# Side-chain replacements in a minibinder against an IS200/IS605 family transposase

A tyrosine on a helix near the end of the chain marked the binding site on the target, an IS200/IS605 family transposase. Beside that helix lay strands bearing histidines, nonpolar side chains and acidic residues.

Target sequence: MEVTHVKSTPGARYHINYHLVWCPKYRCPVLVGKIQERLQGLLGEIAERWGIEVVAQEVMPDHIHLFVSAPPKFSPAQLAQLFKGTTSRVLRQEFPTEIDRHIWKVGTLWAPSYDVGTAGHVSASVIKRYILECQKL

Starting binder, 80 residues: SVIEEFIEELRRAKTREELDRVKREIAQRAERESRRVSSEELREKYSLISAGFIGLLNNPSKNVEKEIELLIRFLREVEQ

Co-folded model of the target and the binder:
Amino acid sequence: MEVTHVKSTPGARYHINYHLVWCPKYRCPVLVGKIQERLQGLLGEIAERWGIEVVAQEVMPDHIHLFVSAPPKFSPAQLAQLFKGTTSRVLRQEFPTEIDRHIWKVGTLWAPSYDVGTAGHVSASVIKRYILECQKL
Amino acid sequence: SVIEEFIEELRRAKTREELDRVKREIAQRAERESRRVSSEELREKYSLISAGFIGLLNNPSKNVEKEIELLIRFLREVEQ
Repeated sequence: MEVTHVKSTPGARYHINYHLVWCPKYRCPVLVGKIQERLQGLLGEIAERWGIEVVAQEVMPDHIHLFVSAPPKFSPAQLAQLFKGTTSRVLRQEFPTEIDRHIWKVGTLWAPSYDVGTAGHVSASVIKRYILECQKL
Repeated sequence: SVIEEFIEELRRAKTREELDRVKREIAQRAERESRRVSSEELREKYSLISAGFIGLLNNPSKNVEKEIELLIRFLREVEQ
């Protein structure tokens, strides 16, 4: 049974907050140096292109945390595919030697799974408030 | 409690490098706790802590001591 969608009020936007966590194939600690720097930029570029706000991101050597505020048309699976698919293609194209040193399979940078959680509508505003206050210290 | 443990770890940090390490460790532990707990309320609290600490890692203050105070205040607000 399909439920009726709740649409945004005219003149207001409605976004859903997601926490996405995923890792390289074999949890290889490959996300360092220039790869890390490039990935951080790519996440921002993808988000901007698709009207998604990156609330917070952290690229660790062996996993990514990505907190996004996204329009309701995106499902968690679509968000994961969007960020993981593009970043896999670009990073393997730009850093083939570095990635091949740790991961031998063509076309797979990321493990196939990801973790997703939803955060309440309030959580993004709380985080942004503390970020803004921190910048004024 | 876990949140009190986070507060104590923050209080021990003295340098930018130490604080950034503690912030990352707290974010990682909070994320793991959010998957471990069965309570939806606790899951939301730990998820918020993880997201907040990651956001503040990317937006550090020049003043380590004041940043520690702000992070503790964030944890207290989430605890409520």

Every structure, gain, loss and neutral result described here was a computational estimate, not a measurement. Each variant was made from, and compared with, the best design so far, called the parent.

## 1. Q28E

Q28E made no appreciable difference to predicted binding. Gln28, on binder helix 2, only grazed target Met60, and glutamate merely brushed Met60 and His63. Binder Arg35 lost its salt bridge to target Asp115 without evident cost. The parent stayed.

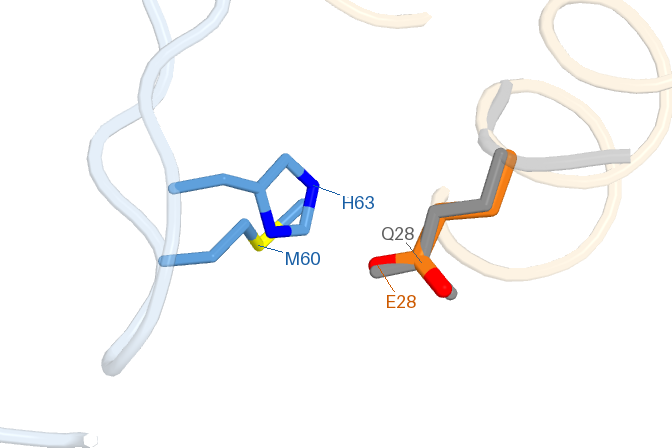
Q28E beside target Met60 and His63, with the old side chain gray, the new one orange and target residues blue. Dashes in these pictures mark polar contacts in a single prediction; the text goes by what most predictions agree on, which may be fewer bonds.

## 2. Q28T

Q28T on the binder left computed binding flat against the parent. Threonine, like glutamine, hardly reached target Met60, which may explain the indifference. The same salt bridge disappeared, and the replacement was not kept.

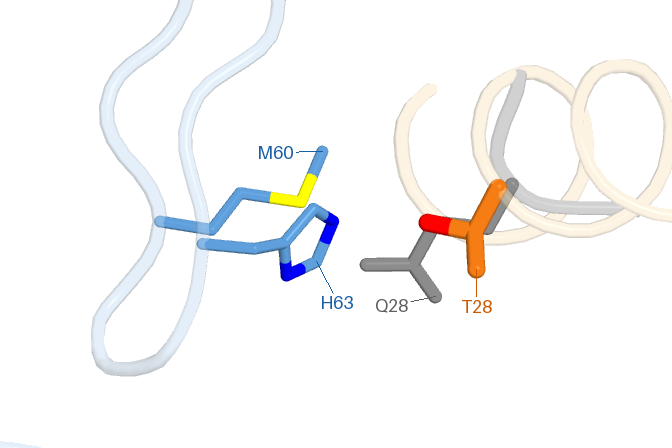
Q28T near target Met60 and His63.

## 3. A27L+E31W+A51V

Modelled engagement of the target by the A27L+E31W+A51V variant intensified greatly. On binder helix 2, Ala27 had lacked steady contact, whereas leucine reached target Met60 and His65. Binder Glu31 had rested against target Val21 and His65, near the like charge of Asp115. Tryptophan covered these residues plus His19, Val116 and Gly117. On helix 3, Val51 kept alanine's contact with target Phe67 and added His19, Ala119 and Ile127.

Fuller packing and relief of charge repulsion probably helped, although no replacement was tested alone. This variant became the parent.

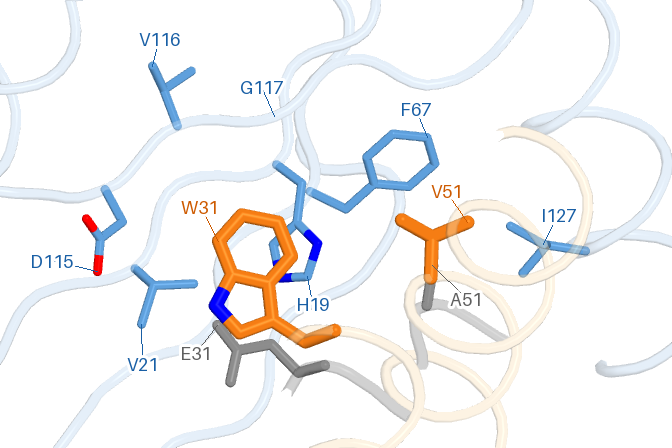
E31W+A51V with target His19, Val21, Phe67, Asp115 and Ile127.

## 4. R24A+F74V+E77L

The R24A+F74V+E77L variant was expected to bind far less tightly than the parent and was discarded. It could not be placed reliably on the target. In the parent, Arg24 on helix 2 had touched target Met60, while Phe74 and Glu77 on helix 4 met target Tyr130. Glu77 had also hydrogen-bonded to that tyrosine and paired with target Arg129, interactions that leucine cannot supply.

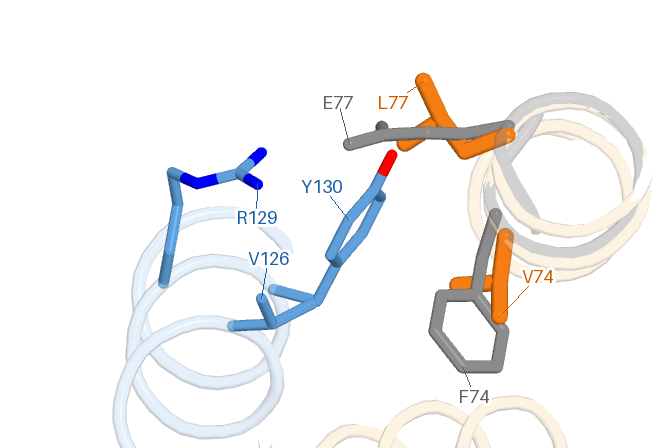
F74V+E77L laid onto the parent's pose, near target Val126, Arg129 and Tyr130.

## 5. R35K

R35K made predicted binding essentially no different. On binder helix 2, lysine reproduced arginine's salt bridge to target Asp115 and hydrogen bond to the Val116 backbone, suggesting that either positive side chain served. Arginine was retained.

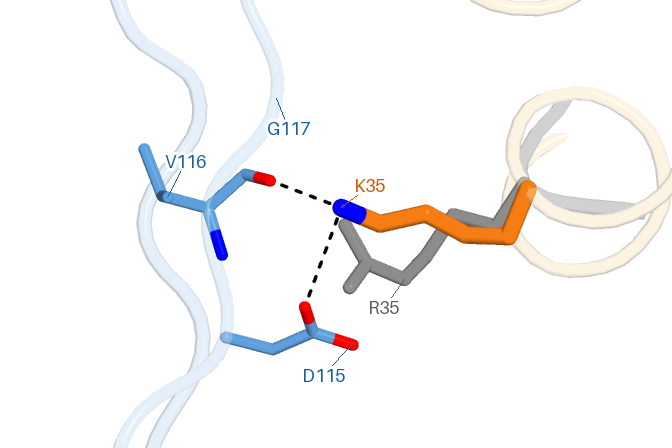
R35K beside target Asp115, Val116 and Gly117.

## 6. S50N+F74N

S50N+F74N on the binder sent computed binding sharply down, and the parent stayed. No dependable bound arrangement emerged. Ser50 on binder helix 3 had only skimmed target His19, while Phe74 had leaned on target Tyr130. Both variants lacking that phenylalanine fared badly, hinting that aromatic packing mattered, but neither isolated it.

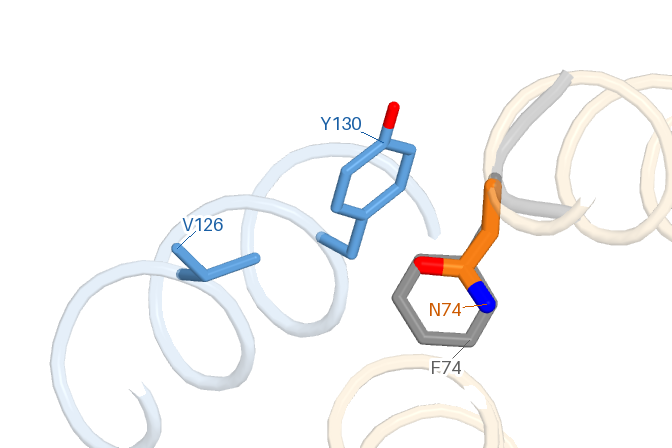
F74N superimposed on the parent's pose, near target Val126 and Tyr130.

## 7. E44Q+I54M

Predicted engagement of the target by the E44Q+I54M variant intensified. Both positions lay on binder helix 3, where neither Glu44 nor Gln44 held steady contact. Met54 preserved isoleucine's packing against target His19, Ala56, Gln57 and His65 and extended to Leu66 and Phe67. Elsewhere, binder Arg24, Arg43 and Ser50 gained polar contacts with target Glu58, Thr118 and His19, respectively.

Flexible methionine may have fitted the strands better, though a contribution from Gln44 could not be excluded. Both were carried forward.

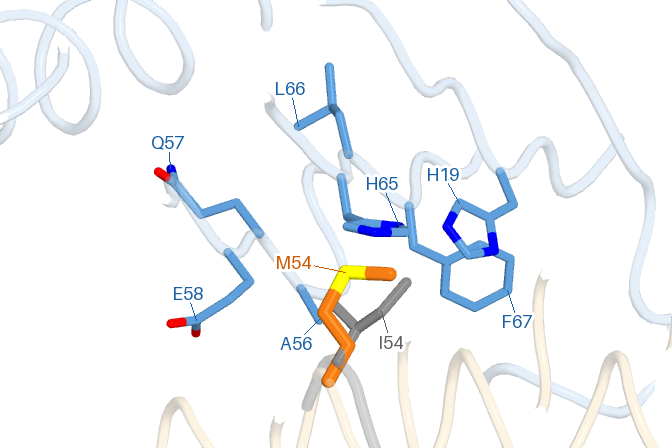
I54M among target His19, Ala56, Gln57, His65, Leu66 and Phe67.

## 8. Q28E

The Q28E variant was expected to bind more tightly than this parent. Binder Gln28 had by now packed against target Met60 and hydrogen-bonded to His63. Glutamate bonded to both His63 and His65 and lay against the latter, although a few contacts elsewhere lapsed.

A carboxylate can accept hydrogen bonds from histidines. Since the same replacement was neutral in variant 1, the intervening changes presumably positioned it to do so. Glu28 joined the parent.

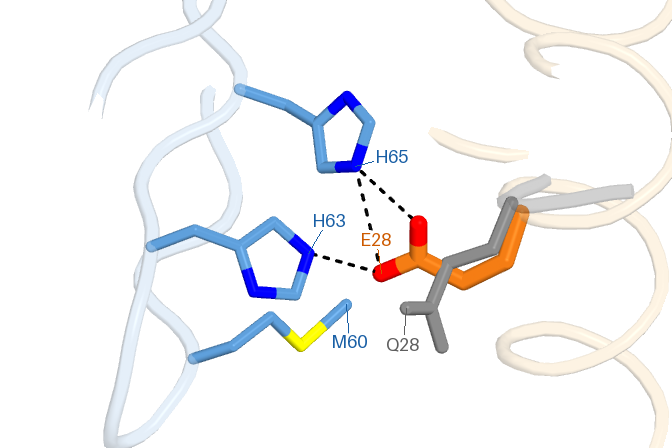
Q28E with target Met60, His63 and His65.

## 9. S50N+L57H+E67V

S50N+L57H+E67V made predicted binding much weaker and was dropped. On binder helix 3, Asn50 gained a hydrogen bond to target His19, and His57 added one to target Glu58, which leucine had simply rested against. On helix 4, Val67 met target Leu137 where glutamate had met Cys134. The new bonds perhaps failed to repay the cost of burying polar groups, and binder Arg43 lost its bond to the target Thr118 backbone.

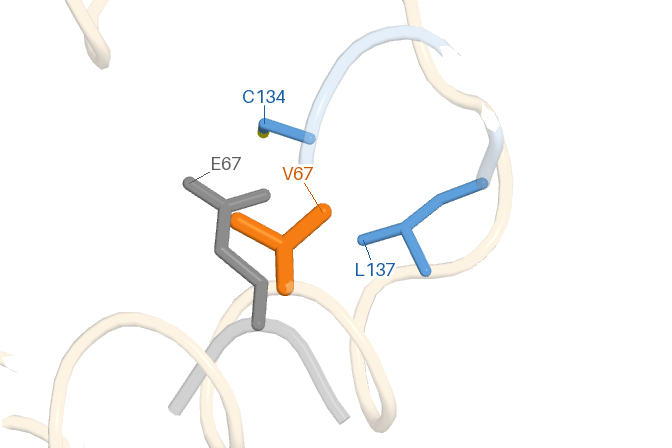
E67V near target Cys134 and Leu137.

## 10. E28K+S50Q

E28K+S50Q on the binder brought modelled binding far below the parent's. Lys28 touched target His63 but lacked glutamate's hydrogen bonds. Gln50 pressed against target His19, which serine had scarcely reached, while binder Trp31 lost target His19, Asp115 and Gly117. Charge reversal, crowding of the tryptophan or both may have been responsible. Neither replacement was kept.

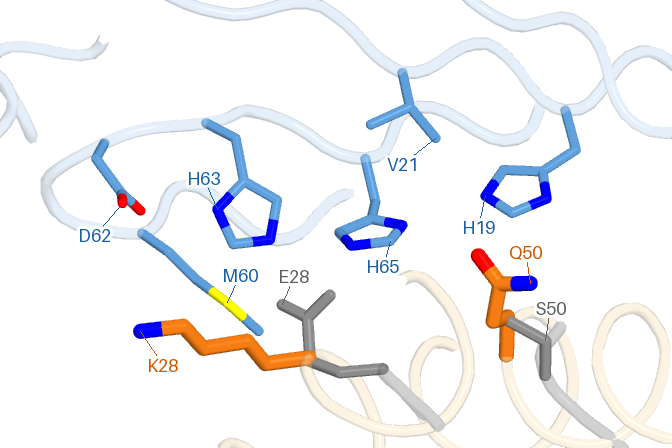
E28K+S50Q with target His19, Met60, His63 and His65.

## 11. L27A+G52A+N58Q

Computed engagement of the target by the L27A+G52A+N58Q variant waned markedly, leaving the parent in place. Binder Ala27 gave up leucine's packing against target Glu58 and His65. On helix 3, Ala52, like glycine, only brushed target Ile127. Binder Asn58 had hydrogen-bonded to target Glu58 and the Gln57 backbone, but the longer glutamine just grazed them. Either set of lost contacts could have contributed.

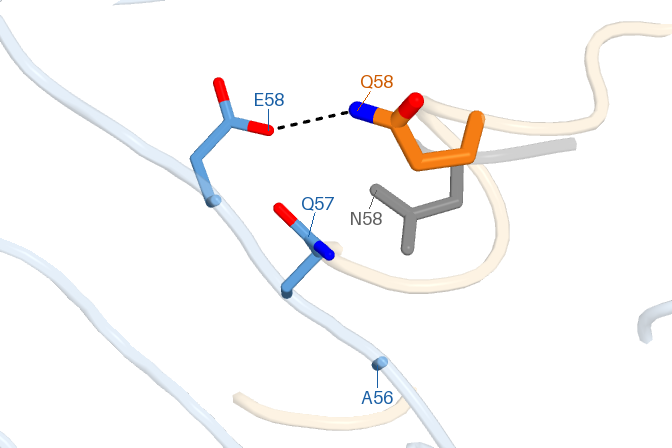
N58Q beside target Ala56, Gln57 and Glu58.

## 12. W31A+R35N+N58Q

The W31A+R35N+N58Q variant was predicted to bind much less tightly than the parent and was set aside. The broad footprint of binder Trp31 shrank to a glancing contact with target His65, and Asn35 lost arginine's salt bridge to target Asp115. Binder Gln58 kept the bond to the target Gln57 backbone this time, so the helix 2 losses seemed the likelier cause.

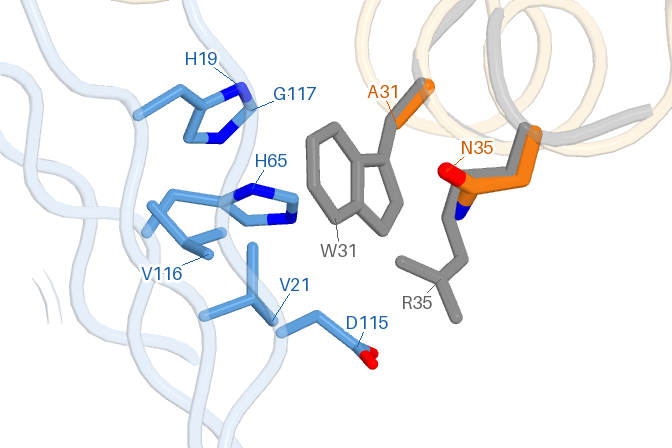
W31A+R35N facing target His19, Val21, His65 and Asp115.

## 13. L27A+L57A

L27A+L57A made modelled binding far weaker. Both binder leucines had lain against target Glu58, with Leu27 also reaching target His65, and neither alanine held steady contact. Even charged residues offer carbon surface for packing, and methyl groups were probably too short to cover it. The leucines stayed.

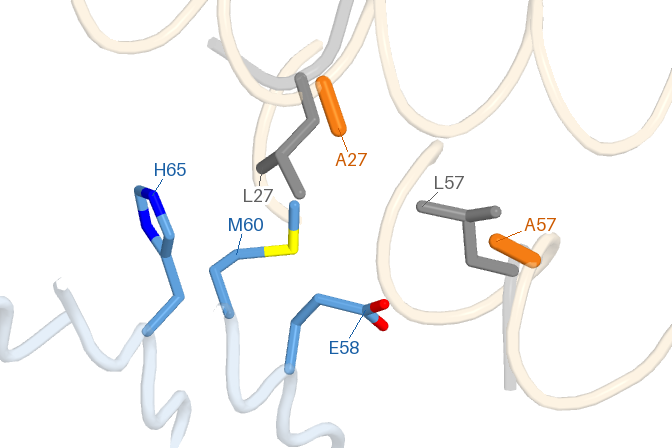
L27A+L57A around target Glu58, Met60 and His65.

## 14. S61T+L70Q

S61T+L70Q on the binder moved predicted binding down, so the parent was retained. In the binder loop, Thr61 matched serine's contacts with target Cys134 and Leu137. On helix 4, Leu70 had nestled among target Tyr130, Glu133, Cys134 and Leu137. Glutamine hydrogen-bonded to Glu133 but lost Leu137, plausibly a poor exchange on a largely nonpolar patch.

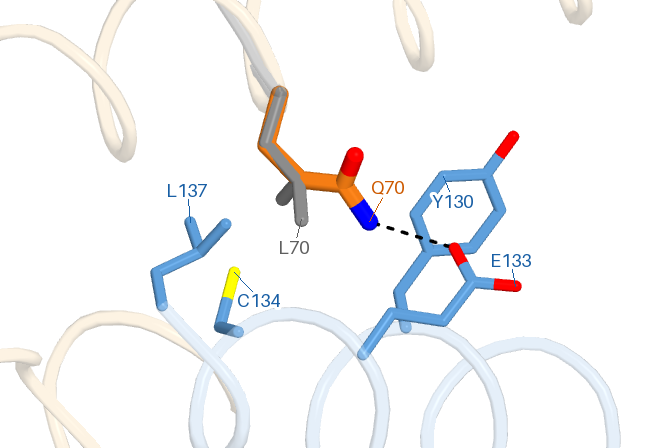
L70Q among target Tyr130, Glu133, Cys134 and Leu137.

## 15. E28K+L56K

Modelled engagement of the target by the E28K+L56K variant waned steeply, and it was rejected. Its position on the target was uncertain, leaving only the parent's contacts as evidence. Lys28 removed the carboxylate that had bonded to target His63 and His65. Leu56 on binder helix 3 had sat against target Tyr130, Ile131 and Cys134, a surface unlikely to welcome lysine's charge.

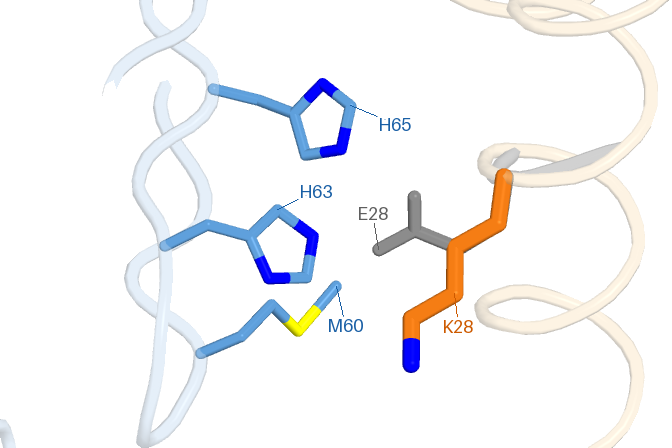
E28K laid onto the parent's pose, near target Met60, His63 and His65.

## 16. L27N

The L27N variant was expected to bind far less tightly than the parent. Asparagine scarcely reached target Glu58 and His65, against which leucine had packed. This single replacement isolated binder position 27 and, consistent with the alanine variants, suggested a need for nonpolar bulk. Leucine was kept.

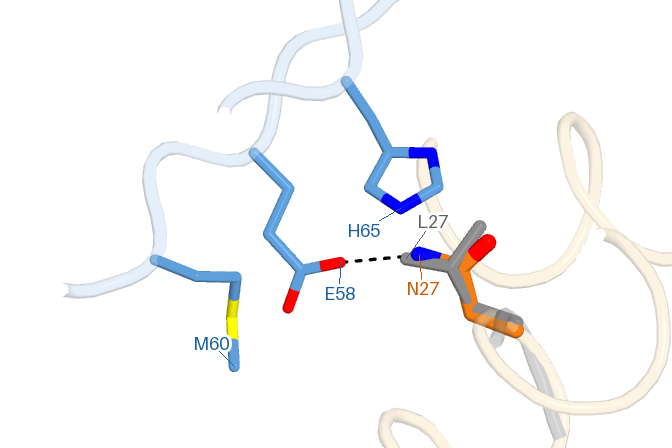
L27N beside target Glu58, Met60 and His65.

## 17. L70F+R73Y

L70F+R73Y made computed binding weaker and was not adopted. On binder helix 4, Phe70 kept leucine's partners, but Tyr73 forfeited arginine's salt bridge to target Glu133 and only skimmed Tyr130. Binder Leu56 also lost contact with that target tyrosine. The missing charge pair or the added bulk could have been to blame.

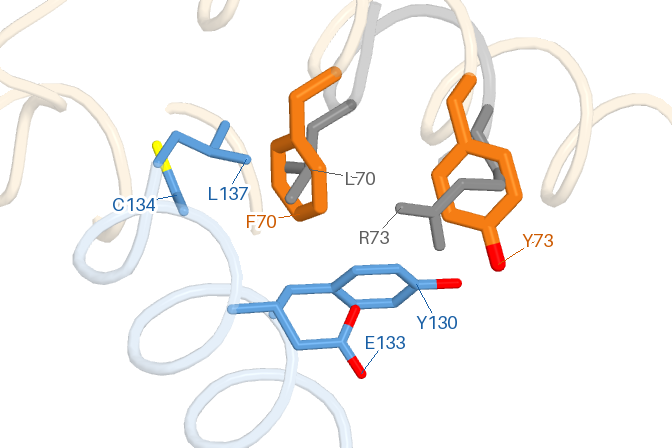
L70F+R73Y with target Tyr130, Glu133, Cys134 and Leu137.

## 18. R43Q+L57F+E67R

R43Q+L57F+E67R on the binder drove predicted binding far down. On helix 3, Gln43 lost arginine's hydrogen bonds to target Thr118, and Phe57 lost leucine's contact with target Glu58. Binder Arg67 met target Leu137 instead of Cys134. The weakened hold on the strand and loop may have mattered, though the effects were inseparable. The parent stayed.

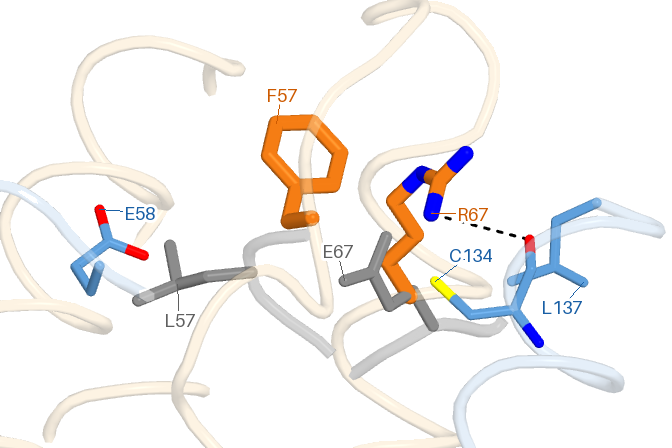
L57F+E67R near target Glu58, Cys134 and Leu137.

## The final design

Variant 8 was the best overall. It carried A27L+Q28E+E31W+E44Q+A51V+I54M and was predicted to bind far better than the start, with a confidently modelled interface.

Final sequence: SVIEEFIEELRRAKTREELDRVKREILERAWRESRRVSSEELRQKYSLISVGFMGLLNNPSKNVEKEIELLIRFLREVEQ

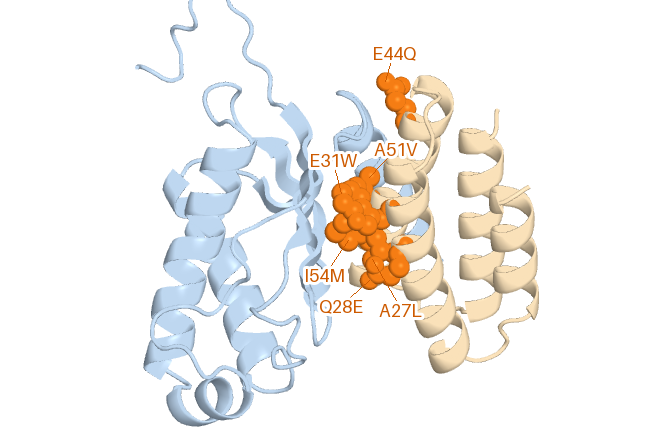
The final complex, with the target pale blue, the binder pale orange and side chains differing from the start as orange spheres.

## What this target wanted

Over the target's strands, the predictions favored substantial nonpolar side chains: binder Leu27, Trp31, Val51, Met54 and Leu57. Of these, only Leu27 was tested alone. Around them, the preferred design placed Glu28 against target His63 and His65, a positive residue at 35 against target Asp115, and hydrogen-bonding Arg43 and Asn58 against the target backbone.

Along the target helix bearing Tyr130, the predictions favored keeping binder Leu56, Leu70 and aromatic Phe74, flanked by charged Arg73 and Glu77, although this evidence came from combined replacements.

They disfavored variants that shrank the packing residues, made them polar or put lysine at binder position 28. Extra hydrogen bonds or larger rings did not by themselves ensure a predicted gain.